Designing a nanobody against Panagrolaimus triacylglycerol lipase

The target, a triacylglycerol lipase from Panagrolaimus: MQIKIRRLIEAVYNYTDSKVDIIAHSLGAAVSRKAILGGKCVDTNETIGDPLTFMIDTFISLAGVAYGAESCPIFLESCNEKNGFNCKSGFIHDINAPNYRYEGDYSYYIYSNDDLIIGKNCCGHFCPELKNATDKSEHNDQNHLTIVSKTIEIQYTMLTEHFVIKDEQKDPK

The starting nanobody, numbered sequentially along its chain: QVQLQESGGGLVQAGGSLRLSCAASGSIISTASTTWYRQAPGKQREWVATMTYDGSTQYASSVEGRFTLSRDNAKNTVYLQMNSLKPEDTAVYYCNLSRRKVDYWGQGTQVTVSS

All the structures and effects that follow are computed rather than measured, and real binding may differ.

1. Carrying threonine 50 to alanine and tyrosine 53 to leucine, both in CDR2, the binder is predicted to hold the target more weakly than the starting design does. Ala50 still rests against the target's Phe54, while Leu53 keeps the target's Tyr106 and trades its Arg101 for Asp105. New contacts form with the target's Lys19, but the binder's Asp54 loses its salt bridge to Arg101 and its Ser61 loses a hydrogen bond to the target's Asp50. Those losses may outweigh the gains, and we keep the starting design as the current lead.

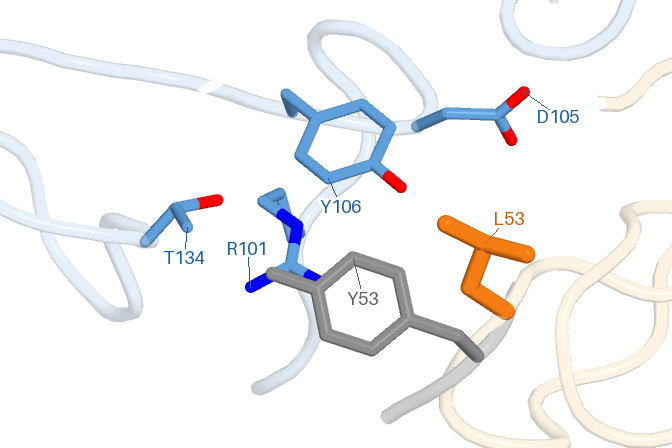
Tyrosine 53 to leucine, with the old side chain in gray, the new one in orange, and target residues Arg101, Asp105, Tyr106 and Thr134 in blue. The close-ups each come from a single predicted structure, whose polar contacts are dashed; a bond that most other predictions lack is treated as absent in the text.

2. With serine 33 to leucine in CDR1 and serine 56 to alanine in CDR2, predicted affinity goes down. Ser33 hydrogen-bonds to the target's Asp105, whereas leucine can only lie against it, a poor match for a charged group. Ala56 settles onto the target's Tyr100 and hydrogen bonds appear elsewhere, but CDR2 loses contacts with the target's Phe54, Tyr106 and Arg101. We keep neither edit.

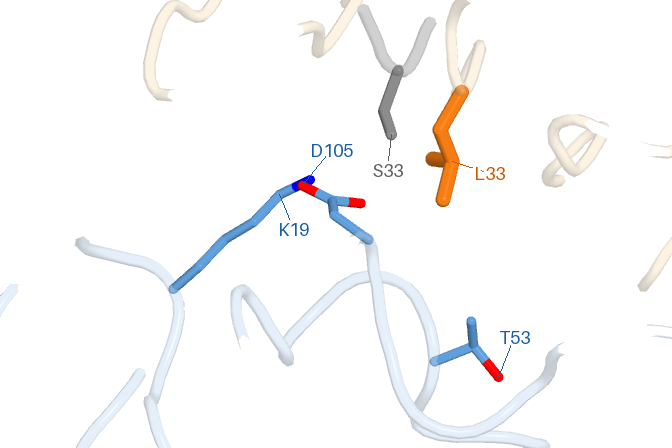
Serine 33 to leucine, beside target residues Lys19, Thr53 and Asp105.

3. Consider serine 56 to valine with arginine 100 to serine in CDR3, which is predicted to improve binding greatly. Where Ser56 only grazes the target's Tyr100, Val56 packs against it, and a branched hydrocarbon suits an aromatic ring. The binder's Gln58 gains a hydrogen bond to the target's Thr53, although its Tyr53 leaves the target's Arg101. Position 100 stays marginal, near the target's His162. The CDR2 gains are a plausible cause, but we cannot separate the edits. This variant becomes the current lead.

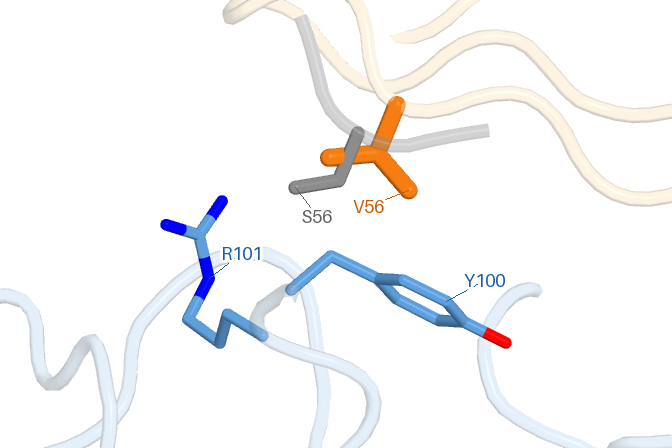
Serine 56 to valine, beside target residues Tyr100 and Arg101.

4. If we introduce valine 56 to asparagine and glutamine 58 to asparagine, the predicted result is much weaker binding. Polar Asn56 moves from the target's Tyr100 to its Arg101. Asn58 touches the target's Thr53 and Tyr100, but loses both the hydrogen bond to Thr53 and the packing on Pro51. It has glutamine's amide on a shorter arm, so reach may matter here. The current lead stays.

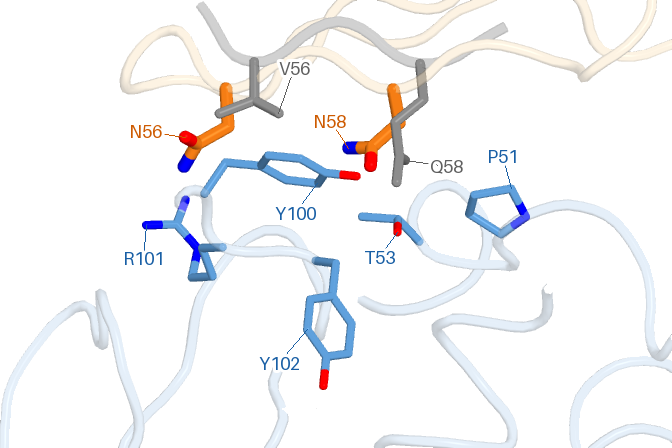
Glutamine 58 to asparagine and valine 56 to asparagine, among target residues Pro51, Thr53, Tyr100, Arg101 and Tyr102.

5. With threonine 52 to asparagine and aspartate 54 to tryptophan in CDR2, the modelled interaction is weaker than the current lead's. Position 52 hardly meets the target either way. Trp54 gives up the salt bridge to the target's Arg101, instead bonding to its backbone and spreading over Arg101, Gly104 and Asp105. Other hydrogen bonds come and go, and the binder's Ser33 loses its bond to Asp105. The bulky ring may disturb this polar patch, and we drop the pair.

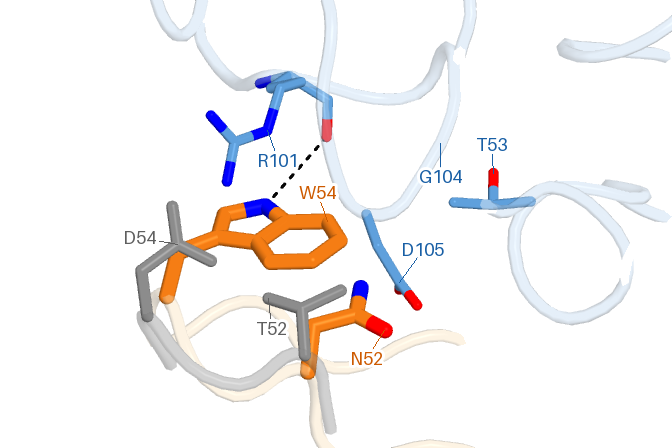
Aspartate 54 to tryptophan and threonine 52 to asparagine, near target residues Thr53, Arg101, Gly104 and Asp105.

6. Predicted affinity for the variant with threonine 52 to serine and glutamine 58 to arginine falls sharply. No reliable bound arrangement emerges, so we have no new contacts to read. Serine is a modest change at a marginal position, which makes us suspect the long, charged arginine, replacing an amide that bonds to the target's Thr53. The current lead is unchanged.

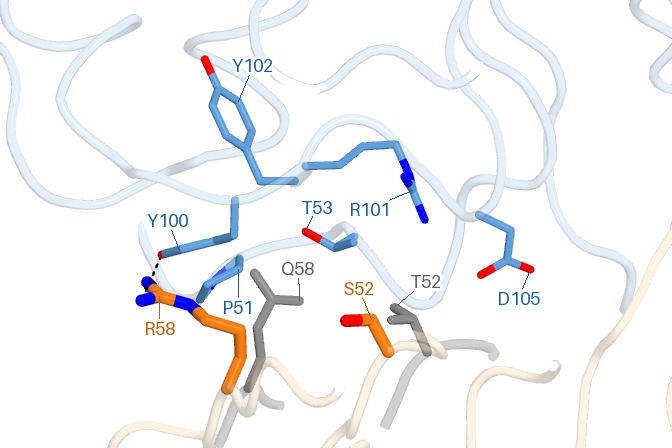
Glutamine 58 to arginine and threonine 52 to serine, with target residues Pro51, Thr53, Tyr100, Arg101, Tyr102 and Asp105.

7. Take threonine 50 to isoleucine with serine 100 to leucine, which should leave binding about the same, according to the prediction. Ile50 lies against the target's Phe54 just as threonine does, so the extra hydrophobicity finds no new partner. Leu100 makes no lasting contact, but serine there only brushes the target's Asp57 and His162. We carry neither edit forward.

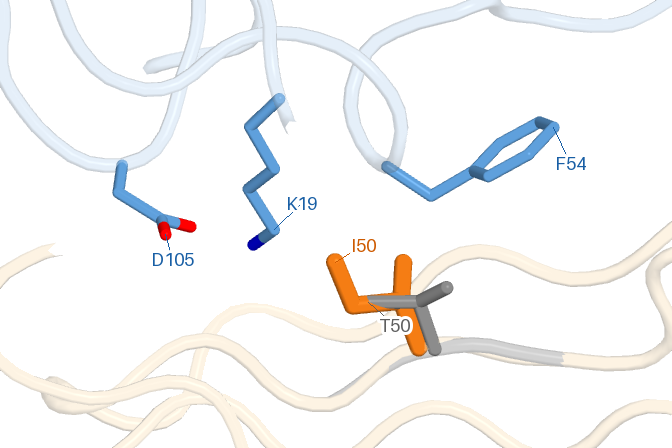
Threonine 50 to isoleucine, beside target residues Lys19, Phe54 and Asp105.

8. If threonine 52 to lysine, tyrosine 53 to tryptophan and, in CDR3, serine 98 to methionine go in together, we expect binding to suffer badly. The complex cannot be modelled with confidence. All three side chains grow, and Lys52 would bring a positive charge near the target's Arg101, so crowding or repulsion is possible. We stay with the current lead.

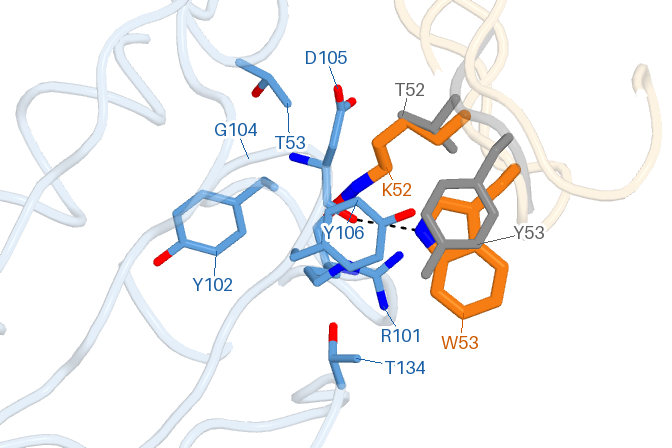
Tyrosine 53 to tryptophan and threonine 52 to lysine, with target residues Thr53, Arg101, Tyr102, Gly104, Asp105, Tyr106 and Thr134.

9. Carrying serine 33 to lysine and glutamine 58 to methionine, the binder forms a far weaker predicted interaction than the current lead. Lys33 makes a salt bridge to the target's Asp105, but also sits near the like charge of its Lys19. Met58 touches the target's Thr53 and Tyr100, without glutamine's hydrogen bond or its contact with Pro51. The binder's Trp47, Thr50 and Tyr53 also lose packing. One new salt bridge apparently cannot repay all that, and we discard the variant.

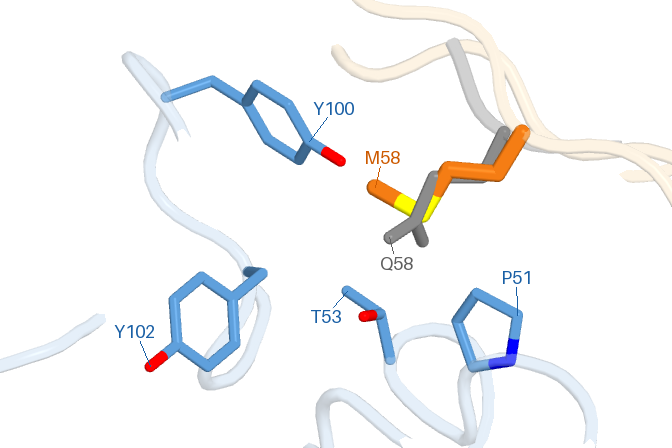
Glutamine 58 to methionine, among target residues Pro51, Thr53, Tyr100 and Tyr102.

10. For tyrosine 53 to glutamate with aspartate 54 to serine, computed affinity drops. The salt bridge to the target's Arg101 passes from position 54 to Glu53, leaving Ser54 scarcely in contact. Glu53, however, gives up tyrosine's packing on the target's Asp105 and Tyr106 and puts a negative charge near Asp105. That repulsion may be the cost, and the current lead stands.

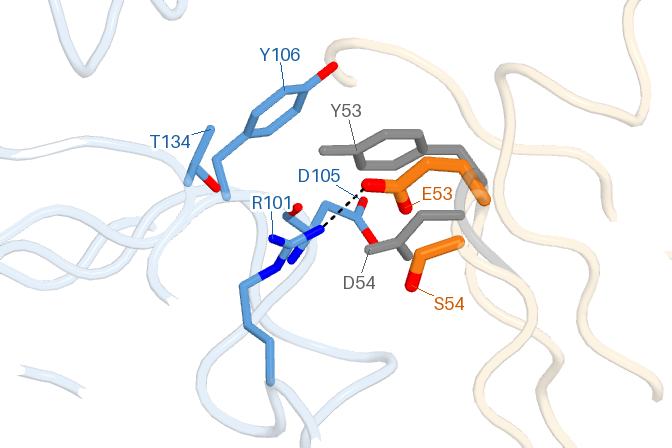
Tyrosine 53 to glutamate and aspartate 54 to serine, near target residues Arg101, Asp105, Tyr106 and Thr134.

11. Now consider threonine 52 to tyrosine, valine 56 to tyrosine and glutamine 58 to valine, which together worsen predicted binding greatly. We get no trustworthy placement of the binder. Valine's side chain cannot hydrogen-bond to the target's Thr53, and the added rings may crowd CDR2, but we cannot assign the loss to any one edit. None is kept.

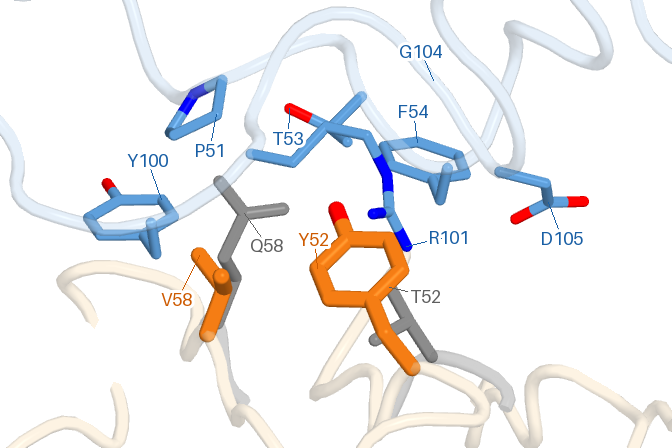
Glutamine 58 to valine and threonine 52 to tyrosine, with target residues Pro51, Thr53, Phe54, Tyr100, Arg101, Gly104 and Asp105.

12. If we make threonine 50 to phenylalanine, threonine 52 to asparagine and, in CDR3, aspartate 103 to asparagine, the prediction is better binding. Phe50 keeps the target's Phe54 and extends to its Thr53, a reach neither alanine nor isoleucine shows. The binder's Ser33 adds a hydrogen bond to the target's Lys19. Both asparagines stay peripheral, though Asn103 removes a negative charge near the target's Asp17. The ring is an attractive explanation, but it is not tested alone. All three edits enter the current lead.

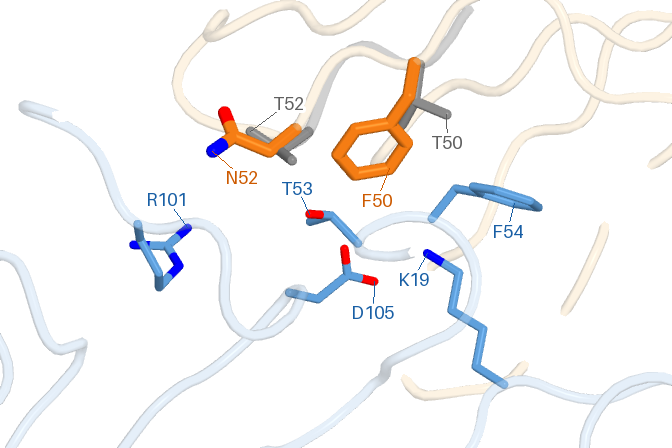
Threonine 50 to phenylalanine and threonine 52 to asparagine, near target residues Lys19, Thr53, Phe54, Arg101 and Asp105.

13. With aspartate 54 to tyrosine and valine 56 to methionine, the modelled interaction roughly matches the current lead's. Tyr54 packs on the target's Arg101 in place of the salt bridge, and Met56 covers the target's Tyr100 as valine does. CDR3 gains hydrogen bonds at the target's Asp17 and Ser18, while the binder's Arg45 loses its salt bridge to Asp17. The charge at position 54 thus seems replaceable, but we keep the current lead.

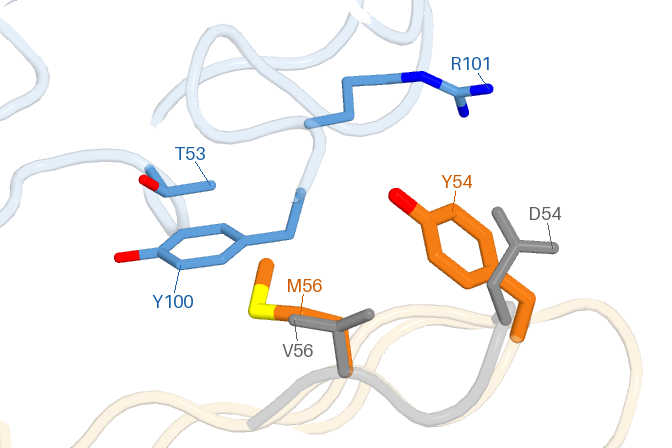
Valine 56 to methionine and aspartate 54 to tyrosine, beside target residues Thr53, Tyr100 and Arg101.

14. Predicted affinity for the variant with aspartate 54 to glutamate and, in CDR3, lysine 101 to arginine stays about level. Glu54 still pairs with the target's Arg101. The binder's new arginine, like its lysine, bridges to the target's Asp21 and Asp57 and bonds to the backbone of Leu159. Both sites appear to tolerate a longer side chain of the same charge, and we adopt neither edit.

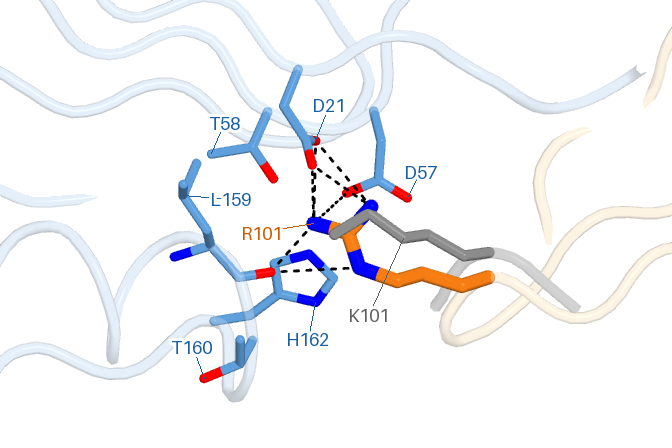
Lysine 101 to arginine, among target residues Asp21, Asp57, Thr58, Leu159, Thr160 and His162.

15. Consider threonine 31 to isoleucine in CDR1 with tyrosine 53 to phenylalanine, which is expected to improve binding. Position 31 has no steady contact before or after. Phe53, lacking the hydroxyl, keeps the target's Tyr106 and adds its Asp105. Yet the binder's Lys101 loses its salt bridge to the target's Asp57 and its bond to Leu159, and Gln58 stops packing on the target's Thr53 while still bonding to it. The contacts do not really explain the gain. This variant is now the current lead.

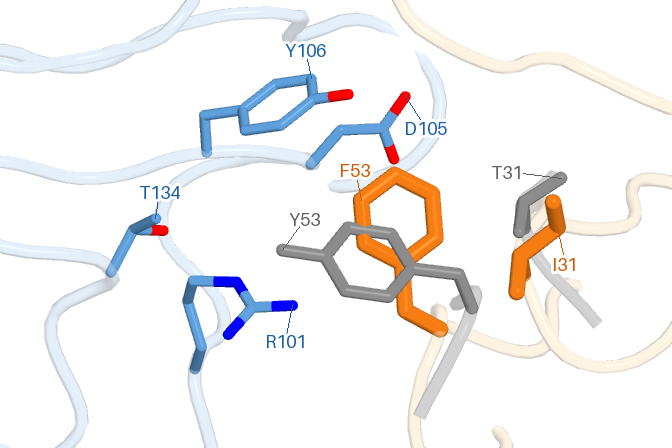
Tyrosine 53 to phenylalanine and threonine 31 to isoleucine, with target residues Arg101, Asp105, Tyr106 and Thr134.

16. If threonine 35 to alanine in CDR1 and phenylalanine 53 to alanine are introduced, we predict essentially no change in binding. Ala35 lets go of the target's Phe54 and Ala53 of its Asp105 and Tyr106, while the binder's Gln58 packs on the target's Thr53 again. The lost contacts apparently contribute little, which warns us against crediting too much to the ring at position 53. The current lead remains.

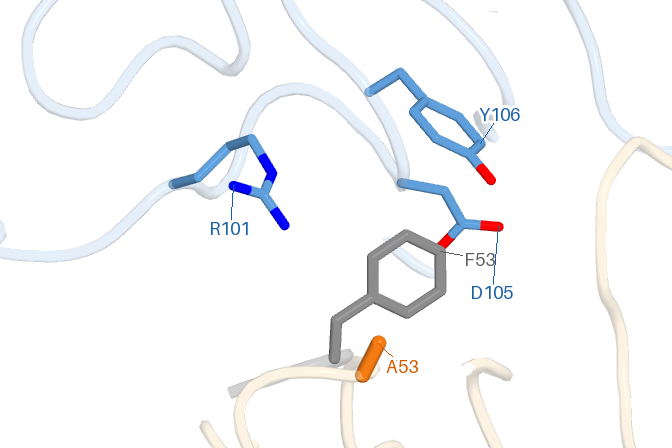
Phenylalanine 53 to alanine, beside target residues Arg101, Asp105 and Tyr106.

17. Carrying valine 56 to phenylalanine and glutamine 58 to lysine, the binder is predicted to bind far more weakly than the current lead. Phe56 still meets the target's Tyr100, but Lys58 turns there too, leaving the target's Pro51 and Thr53. The binder's Ser61 loses a hydrogen bond to the target's Asp50, though its Lys101 regains the salt bridge to Asp57. As before, losing the glutamine's hold looks costly, and we keep neither edit.

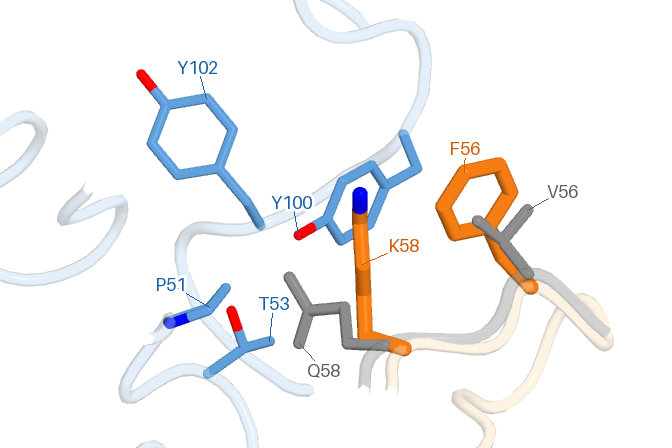
Glutamine 58 to lysine and valine 56 to phenylalanine, among target residues Pro51, Thr53, Tyr100 and Tyr102.

18. With serine 33 to tyrosine, aspartate 54 to serine and, in CDR3, arginine 99 to tryptophan, predicted affinity falls steeply. No dependable complex is found. Tyrosine may be too large where Ser33 bonds to the target's Lys19 and Asp105, serine cannot form a salt bridge with its Arg101, and tryptophan adds bulk near its Tyr106. Any of these could contribute, and the current lead stays.

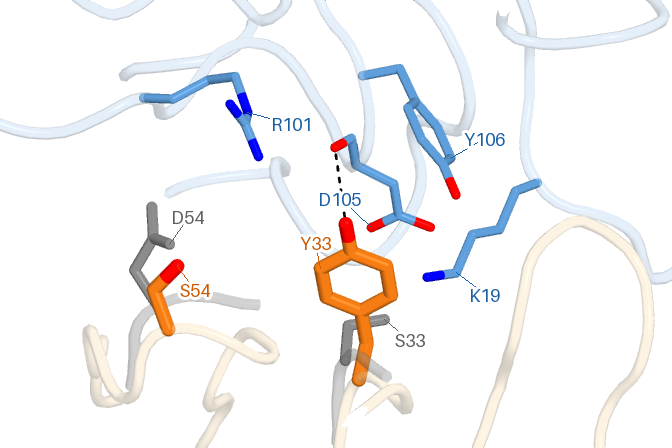
Serine 33 to tyrosine and aspartate 54 to serine, with target residues Lys19, Arg101, Asp105 and Tyr106.

The best design overall is variant 15, which also carries the edits of variants 3 and 12. Its interface is modelled with confidence, and its predicted binding is far better than at the start.

Its sequence: QVQLQESGGGLVQAGGSLRLSCAASGSIISIASTTWYRQAPGKQREWVAFMNFDGVTQYASSVEGRFTLSRDNAKNTVYLQMNSLKPEDTAVYYCNLSRSKVNYWGQGTQVTVSS

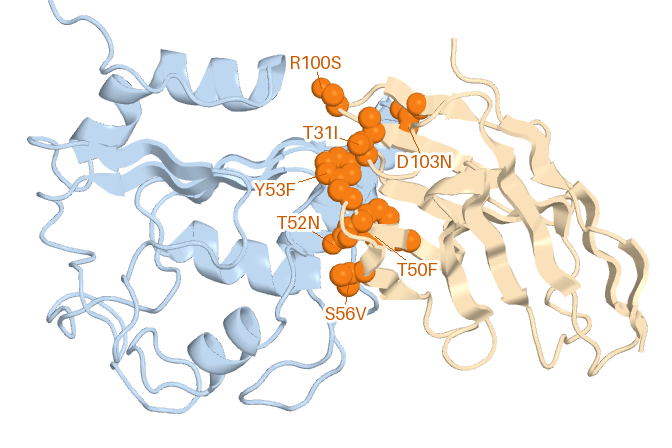
The whole final complex, with the target in pale blue, the binder in pale orange, and side chains that differ from the start as orange spheres.

So what does this target want? The predictions favor aromatic cover for its Phe54, supplied by the binder's Tyr37, Trp47 and Phe50, and a hydrophobic side chain such as valine or methionine at binder position 56, against the target's Tyr100. They favor glutamine at position 58, reaching the target's Pro51 and Thr53: every variant replacing it fares far worse, although always alongside other edits. At position 33 they favor a small serine that can bond to both Lys19 and Asp105 of the target.

Around that core, the favored design keeps a positive side chain at binder position 101 for the target's Asp21, and an acid at position 54 for the target's Arg101, though tyrosine seems tolerated there. In the unedited framework, Tyr37, Arg45 and Ser61 make polar contacts with the target's Tyr13, Asp17 and Asp50, respectively. Binder positions 35, 53 and 100 appear more forgiving. The predictions argue against replacing Gln58, putting bulk at positions 33 or 52, or placing a charge beside a like charge on the target, even when it brings a new salt bridge.